# Fitting a helical minibinder to an anti-sigma factor antagonist

The starting design was an 87-residue helical minibinder set against a largely helical face of its target, an anti-sigma factor antagonist from Burkholderiales.

Target sequence: MTTTATYKAIGRLDTLNASAVEKNLLALLVDDVQSITMDLSELDFISSAGLRVLLVVAKAAKAKGGKLLVQSLKPSVFEVIKISGFDRIITVQA

Starting binder: MLTKKQKIKMIGPLLAFIIEGFLNEDGEGQERIKEKALSKLKKFSEEYNPEISELYKEAKKEKSPKDFFEKAIGRLLEILFNEISKQ

This is the structural model for those sequences.
């Protein structure tokens, strides 16, 4: 069975909360959950620490046969994802 | 040294190469990618970039591919983000 969990990030994903967000996302990948969909519609900012969280979670999901998908990125966050090459690593849905 | 635009053009492809190895390889494949990435880092460190030189010195000390990838990806992301934020 393949199951996808959802997570909504609000405000900022930066050094101050990166560890907590990482822990919460990894906790979703239990039992049959293989994939995560992140709703980024209310995310205003992502730092290098935040990008590292996305990478760690994407690898964990891939190890279970799933993926990390992100949705509804604001233009400023989307530009960071594109320039960093993360659109090659995670699935970006407008 | 390098212009902002040149740094982004250099760092982006290197970061993508390392991340693809981190995600798509395991075992001996990751060791091979680590060695190729170290060679690329050494070349870039010799050519024009003090941040890459410091990364190379730090990353070559890492014994395992896991530790290497974590160090290299994290530092390259920081370098790239700093360049982007100045635009």
């Amino acid at each position: 069975m393949t199951t996808t969990a959802t997570y909504k990030a609000i405000g900022r994903l930066d050094t101050l909360n990166a560890s907590a967000v990482e822990k919460n996302l990894l906790a979703l990948l239990v039992d049959d959950v293989q994939s995560i969909t992140m709703d980024l519609s209310e995310l205003d900012f992502i730092s290098s620490a935040g990008l590292r969280v996305l990478l760690v979670v994407a690898k964990a999901a891939k190890a279970k046969g799933g993926k990390l998908l992100v949705q509804s990125l604001k233009p400023s966050v989307f530009e960071v994802i594109k320039i960093s090459g993360f659109d090659r690593i995670i699935t970006v849905q407008a | 040294m390098l212009t902002k635009k040149q740094k982004i053009k250099m760092i982006g492809p290197l970061l993508a190469f390392i991340i693809e190895g981190f995600l798509n390889e395991d075992g001996e494949g990751q060791e091979r990618i680590k060695e190729k990435a170290l060679s690329k880092l050494k070349k870039f460190s010799e050519e024009y970039n003090p941040e890459i030189s410091e990364l190379y010195k730090e990353a070559k000390k890492e014994k395992s591919p896991k530790d290497f990838f974590e160090k290299a990806i994290g530092r390259l992301l920081e370098i790239l983000f700093n360049e982007i934020s100045k635009q």

The binder engaged through two helices. From helix 1, I19 rested on target F86 and I89, while F22 and L23 covered target L55 and K59. L23 also reached I89, and the backbone of F22 hydrogen-bonded to K59. From helix 4, I73 met target L55, L77 met L51, L80 lay against I83 and S84, F81 spanned I46, S47 and S48, and I84 met I83.

Every structure and every verdict on binding here came from computation, not experiment.

## Round 1: I84M

The replacement I84M, in binder helix 4, left predicted binding essentially unchanged. Methionine lay against target I83 just as isoleucine had, suggesting that a branched and an unbranched hydrophobic side chain served equally well in this setting. The starting design remained the running best.

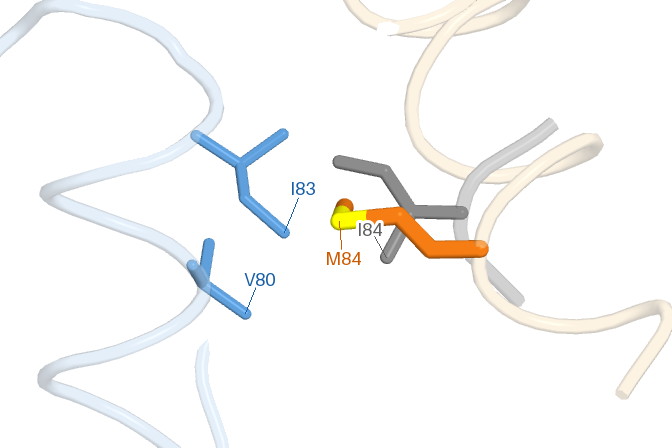
Binder I84M is shown near target V80 and I83, with the old side chain gray, the new one orange and target residues blue. Only one of the repeated predictions is pictured each time, with dashes for its possible hydrogen bonds; a bond that most other predictions lack is treated as absent in the text.

## Round 2: I8W

With I8W in helix 1, the design ranked lower. The isoleucine had only grazed target I83, and the tryptophan variant could not be placed reliably on the target. The bulky indole may have been hard to accommodate, but there were no trustworthy contacts to confirm this. It was discarded.

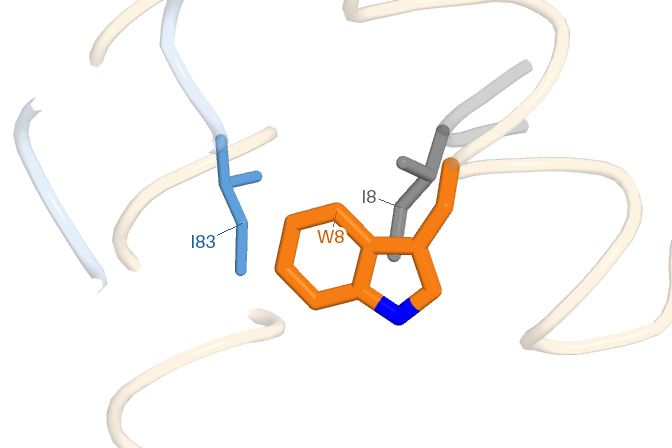
Binder I8W is shown with target I83.

## Round 3: L80F and F81Y

Together, L80F and F81Y in helix 4 were predicted to diminish binding. Binder L80 had covered target I83 and S84, and F81 had covered I46 through S48, but the variant's binding geometry was uncertain. Either the added ring at 80 or the added hydroxyl at 81 could have disturbed the fit. Neither was kept.

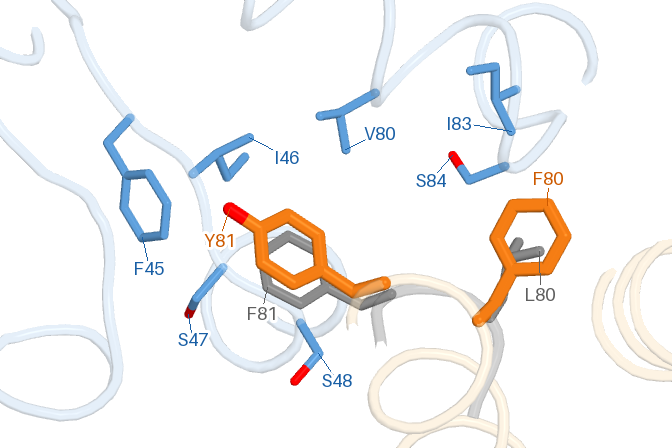
Binder L80F and F81Y appear with target F45, I46, S47, S48, V80, I83 and S84.

## Round 4: N24W

N24W, in helix 1, ranked level with the running best. Asparagine had made only glancing contact with target K62, whereas tryptophan settled against both K62 and I89. Covering more surface thus brought no predicted advantage here, and asparagine stayed.

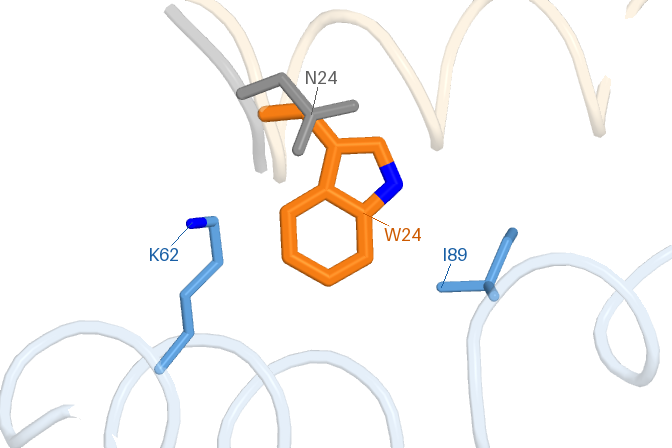
Binder N24W is shown beside target K62 and I89.

## Round 5: A16G, F22Y and I52V

The combination of A16G and F22Y in helix 1 with I52V in helix 3 was predicted to boost binding. Binder A16 had brushed target R88, and glycine brushed S84 and G85 as well. Y22 kept the phenylalanine's contacts with target L55 and K59, though without its backbone hydrogen bond. Binder position 52 had no consistent contact with the target in either form.

Elsewhere, binder L23 exchanged target L55 for K62, L77 gained target R52, and L80 lost target I83. Removing a methyl group at 16 may have eased the approach of helix 1, but no single replacement could be credited. All three entered the running best.

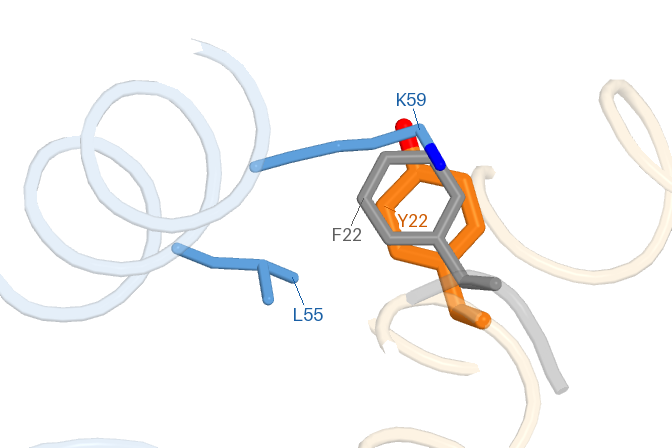
Binder F22Y is shown with target L55 and K59.

## Round 6: L77A

Predicted binding fell sharply with L77A in helix 4. Leucine had lain against target L51 and R52, and with alanine no dependable complex emerged. A methyl group has far less reach than leucine's branched chain, so the replacement probably removed an important piece of hydrophobic contact. Leucine was retained.

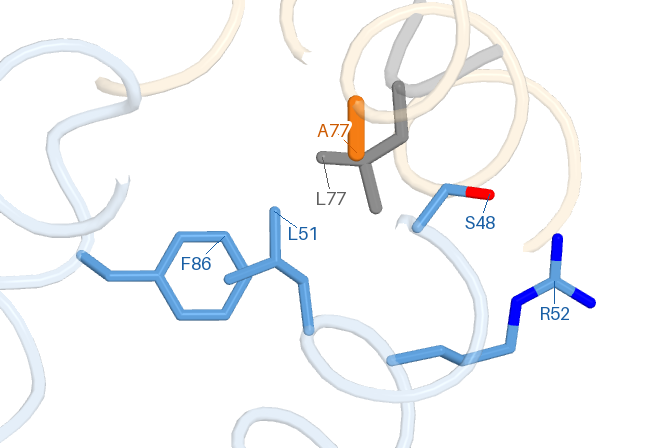
Binder L77A appears among target S48, L51, R52 and F86.

## Round 7: P13D

The design carrying P13D in helix 1 ranked higher. Proline and aspartate both made only slight contact with target R88, so the contacts did not explain the gain. A negative charge near the arginine might have helped, as might restoring the backbone amide hydrogen that proline lacks. D13 was carried forward.

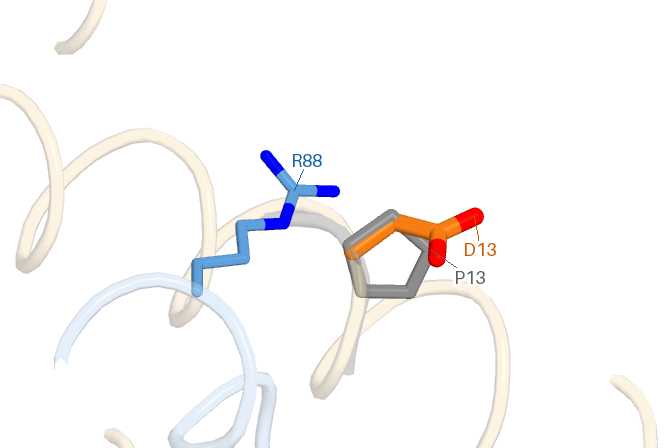
Binder P13D is shown near target R88.

## Round 8: I84M

Applied to the updated running best, I84M was predicted to boost binding. Methionine touched target I83 more lightly than isoleucine had, while binder L80 regained I83 and binder L77 lost its contact with target R52. The flexible side chain may have let helix 4 settle differently. Since the same replacement had been neutral in round 1, its value apparently depended on the intervening changes. M84 was kept.

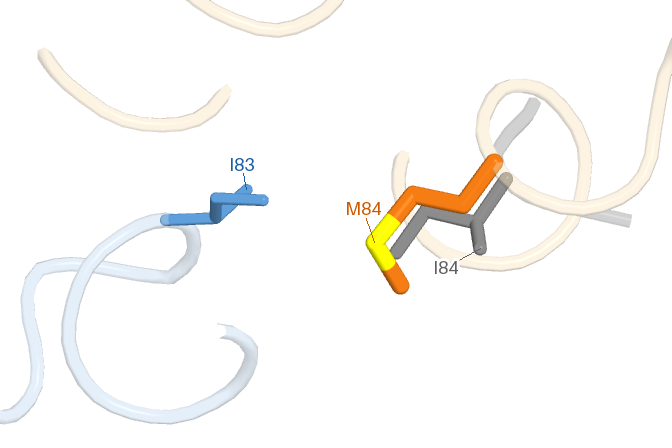
Binder I84M is shown alongside target I83.

## Round 9: I19M

I19M, in helix 1, also ranked higher. Isoleucine had contacted target F86 and I89, and methionine kept both while extending to L55 and G85. Its longer, unbranched chain plausibly followed this mostly nonpolar surface more closely. Binder N24 gained a hydrogen bond to target K62, while binder L23 lost K62 and binder L15 lost target S84. M19 joined the running best.

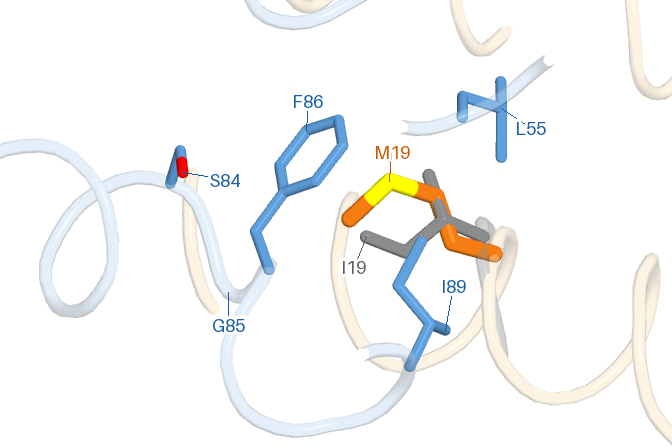
Binder I19M is shown among target L55, S84, G85, F86 and I89.

## Round 10: I8L

The helix 1 replacement I8L made no appreciable difference to the ranking. Leucine sat more fully against target I83 than isoleucine had, yet the closer contact went unrewarded. Taken with round 2, this suggested that the position tolerated a similarly sized aliphatic residue more readily than a large aromatic one. Isoleucine stayed.

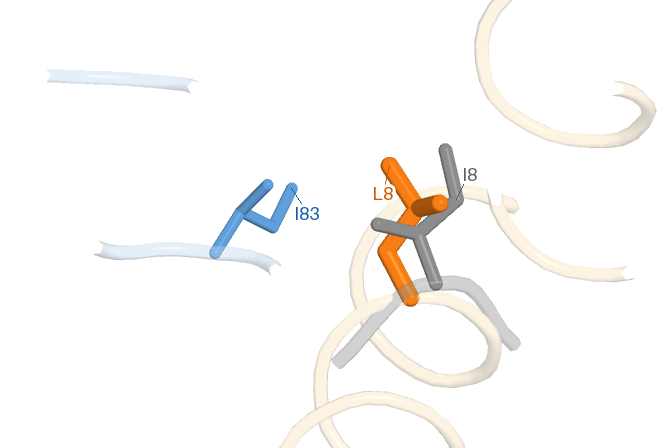
Binder I8L is shown next to target I83.

## Round 11: G74P and E78D

Paired in helix 4, G74P and E78D were predicted to boost binding. Position 74 only skimmed target R52, whether glycine or proline. Binder E78 had also skimmed R52, but the shorter aspartate formed a hydrogen bond with target S48. The backbone hydrogen bond from binder Y22 to target K59, present in the running best, was lost.

A carboxylate suits a serine hydroxyl, making the new bond a plausible source of the gain, although proline's restriction of the backbone could also have contributed. Both replacements were adopted.

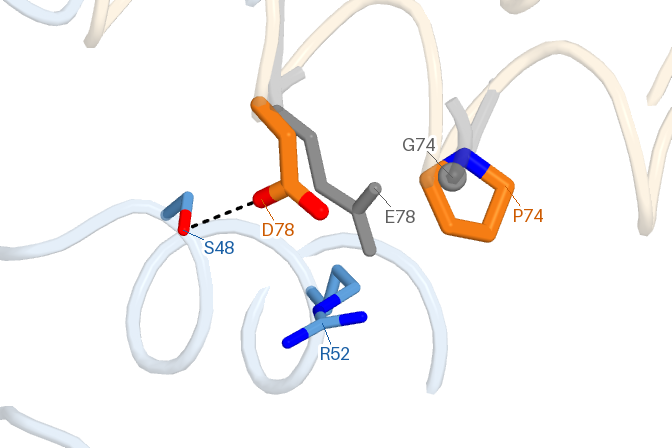
Binder G74P and E78D appear with target S48 and R52.

## Round 12: L23M

Predicted binding held steady with L23M in helix 1. Leucine had contacted target A58, K59 and I89, and methionine added L55 and K62. Binder L15 regained target S84, and the Y22 backbone bond to target K59 returned. These additions did not translate into a higher rank, perhaps because leucine already covered the useful surface. L23 was retained.

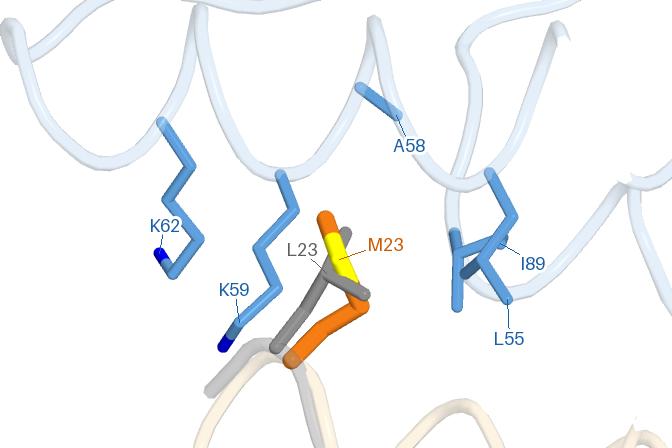
Binder L23M is shown with target L55, A58, K59, K62 and I89.

## Round 13: E20D and I73V

Combining E20D in helix 1 with I73V in helix 4 gave a design that ranked lower. Aspartate preserved the glutamate's salt bridge to target R88. Valine, however, scarcely reached target L55, on which isoleucine had rested, and binder Y22 lost L55 too. Poorer coverage of that leucine was the likelier cause, though the two shortenings were not tested separately. Both were dropped.

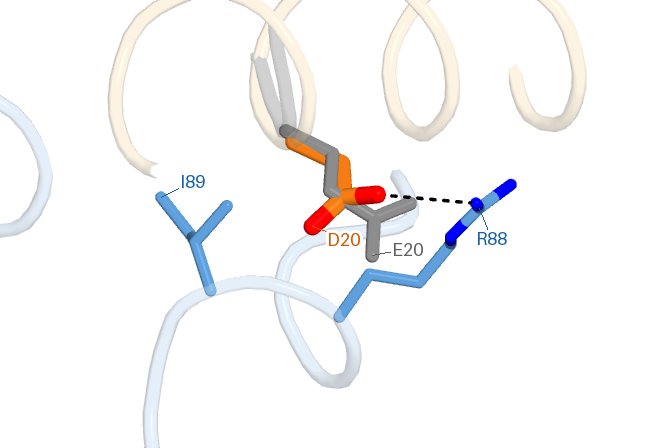
Binder E20D is shown near target R88 and I89.

## Round 14: D78E, L80F and M84L

Three replacements in helix 4, D78E, L80F and M84L, were together predicted to diminish binding. Glutamate lost the aspartate's hydrogen bond to target S48 and found no lasting partner. Phenylalanine kept the leucine's contacts with target I83 and S84, while binder position 84 shifted its faint contact from target I83 to V80. Binder M19 also lost target G85.

The result fitted a useful role for D78, but it was also the second decline involving L80F, so the cause remained open. The running best was unchanged.

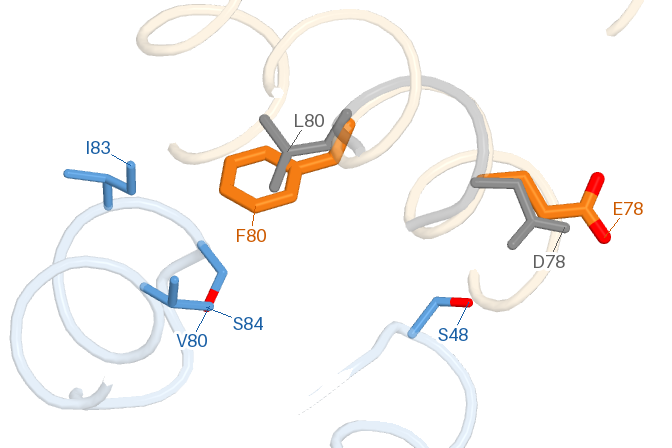
Binder D78E and L80F appear with target S48, V80, I83 and S84.

## Round 15: F17L and L77A

The variant with F17L in helix 1 and L77A in helix 4 ranked lower. Position 17 stayed at the fringe of target R88. Binder L77, by now touching both target L51 and R52 again, gave way to an alanine that merely grazed S48. Binder F81 gained target V80, but M19 lost target G85 and N24 lost its bond to target K62. Given round 6, the missing leucine was the probable cause. Neither replacement was kept.

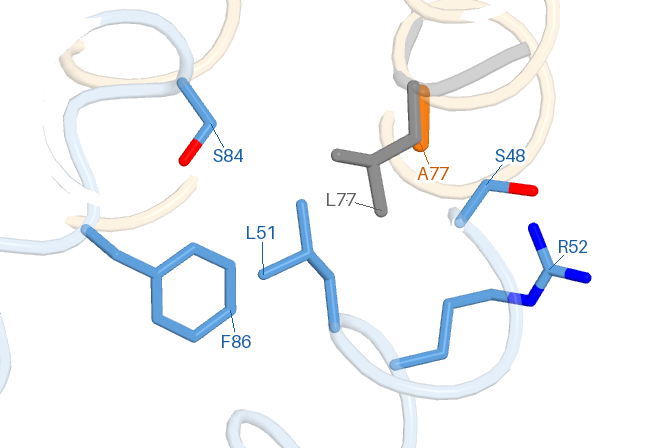
Binder L77A is shown with target S48, L51, R52, S84 and F86.

## Round 16: L15I

L15I, in helix 1, neither raised nor lowered the ranking appreciably. Both isomers made marginal contact with target S84, although binder E20 gained some packing against target R88. The branching of this lightly engaged side chain seemed to matter little, and leucine remained.

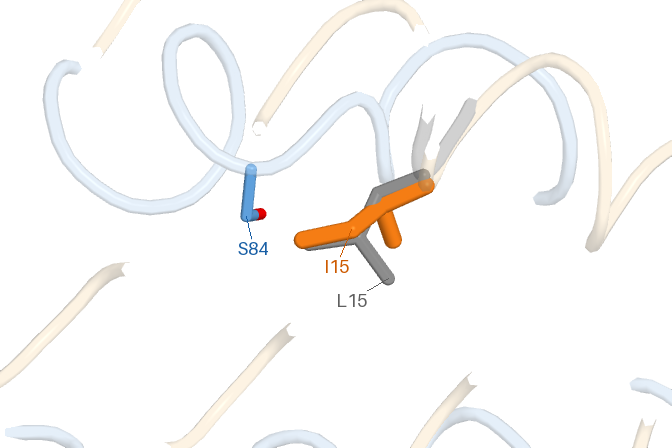
Binder L15I is shown beside target S84.

## Round 17: G16Q

The replacement G16Q in helix 1 was predicted to diminish binding. Glycine had lightly touched target S84, G85 and R88, whereas glutamine pressed against G85 and R88. Binder M19 lost G85, and binder E20 lost its salt bridge to R88. Gains elsewhere did not compensate: the Y22 backbone bond to target K59, L23 against target L55, and F81 against target V80. Glutamine probably intruded on space its neighbors had used, and glycine was retained.

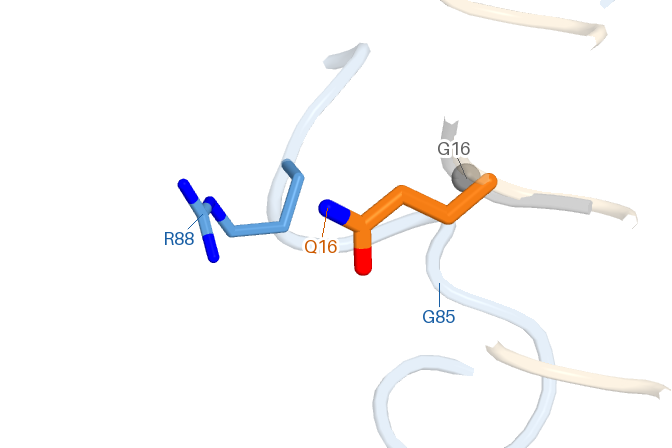
Binder G16Q is shown with target G85 and R88.

## The final design

The best design overall was the one from round 11, carrying P13D, A16G, I19M, F22Y, I52V, G74P, E78D and I84M. It ranked far higher than the start, and its interface was predicted with confidence.

Final binder: MLTKKQKIKMIGDLLGFIMEGYLNEDGEGQERIKEKALSKLKKFSEEYNPEVSELYKEAKKEKSPKDFFEKAIPRLLDILFNEMSKQ

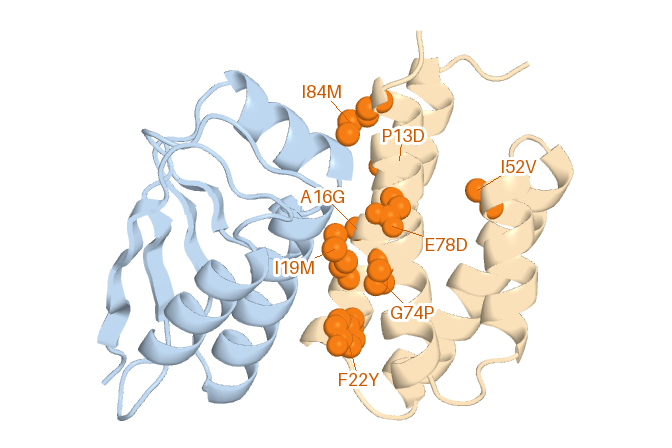
The whole final complex is shown with the target pale blue, the binder pale orange and the side chains that differ from the start as orange spheres.

## What this target wants from a binder

The predictions favored a hydrophobic interface shared between two helices. On binder helix 1, methionine at 19 covered target G85, F86 and I89, an aromatic ring at 22 covered L55 and K59, and leucine or methionine at 23 covered A58, K59 and I89. On helix 4, the best-supported requirement was leucine at 77, against target L51 and R52. Beside it, isoleucine at 73 met target L55, leucine at 80 met I83 and S84, and phenylalanine at 81 met S47, S48 and L51. Methionine at binder 84 was favored only in the later background.

Polar partners completed the preferred model: binder E20 with target R88, N24 with K62, and D78 with S48. Aspartate also outranked proline at binder 13, and glycine at 16 appeared to leave useful room near target G85 and R88.

The predictions argued against alanine at binder 77, tryptophan at 8 and glutamine at 16. Valine at 73 and phenylalanine at 80 were suspect, though tested only in combinations. Extra contact alone, as from L8, M23 or W24, earned no predicted gain.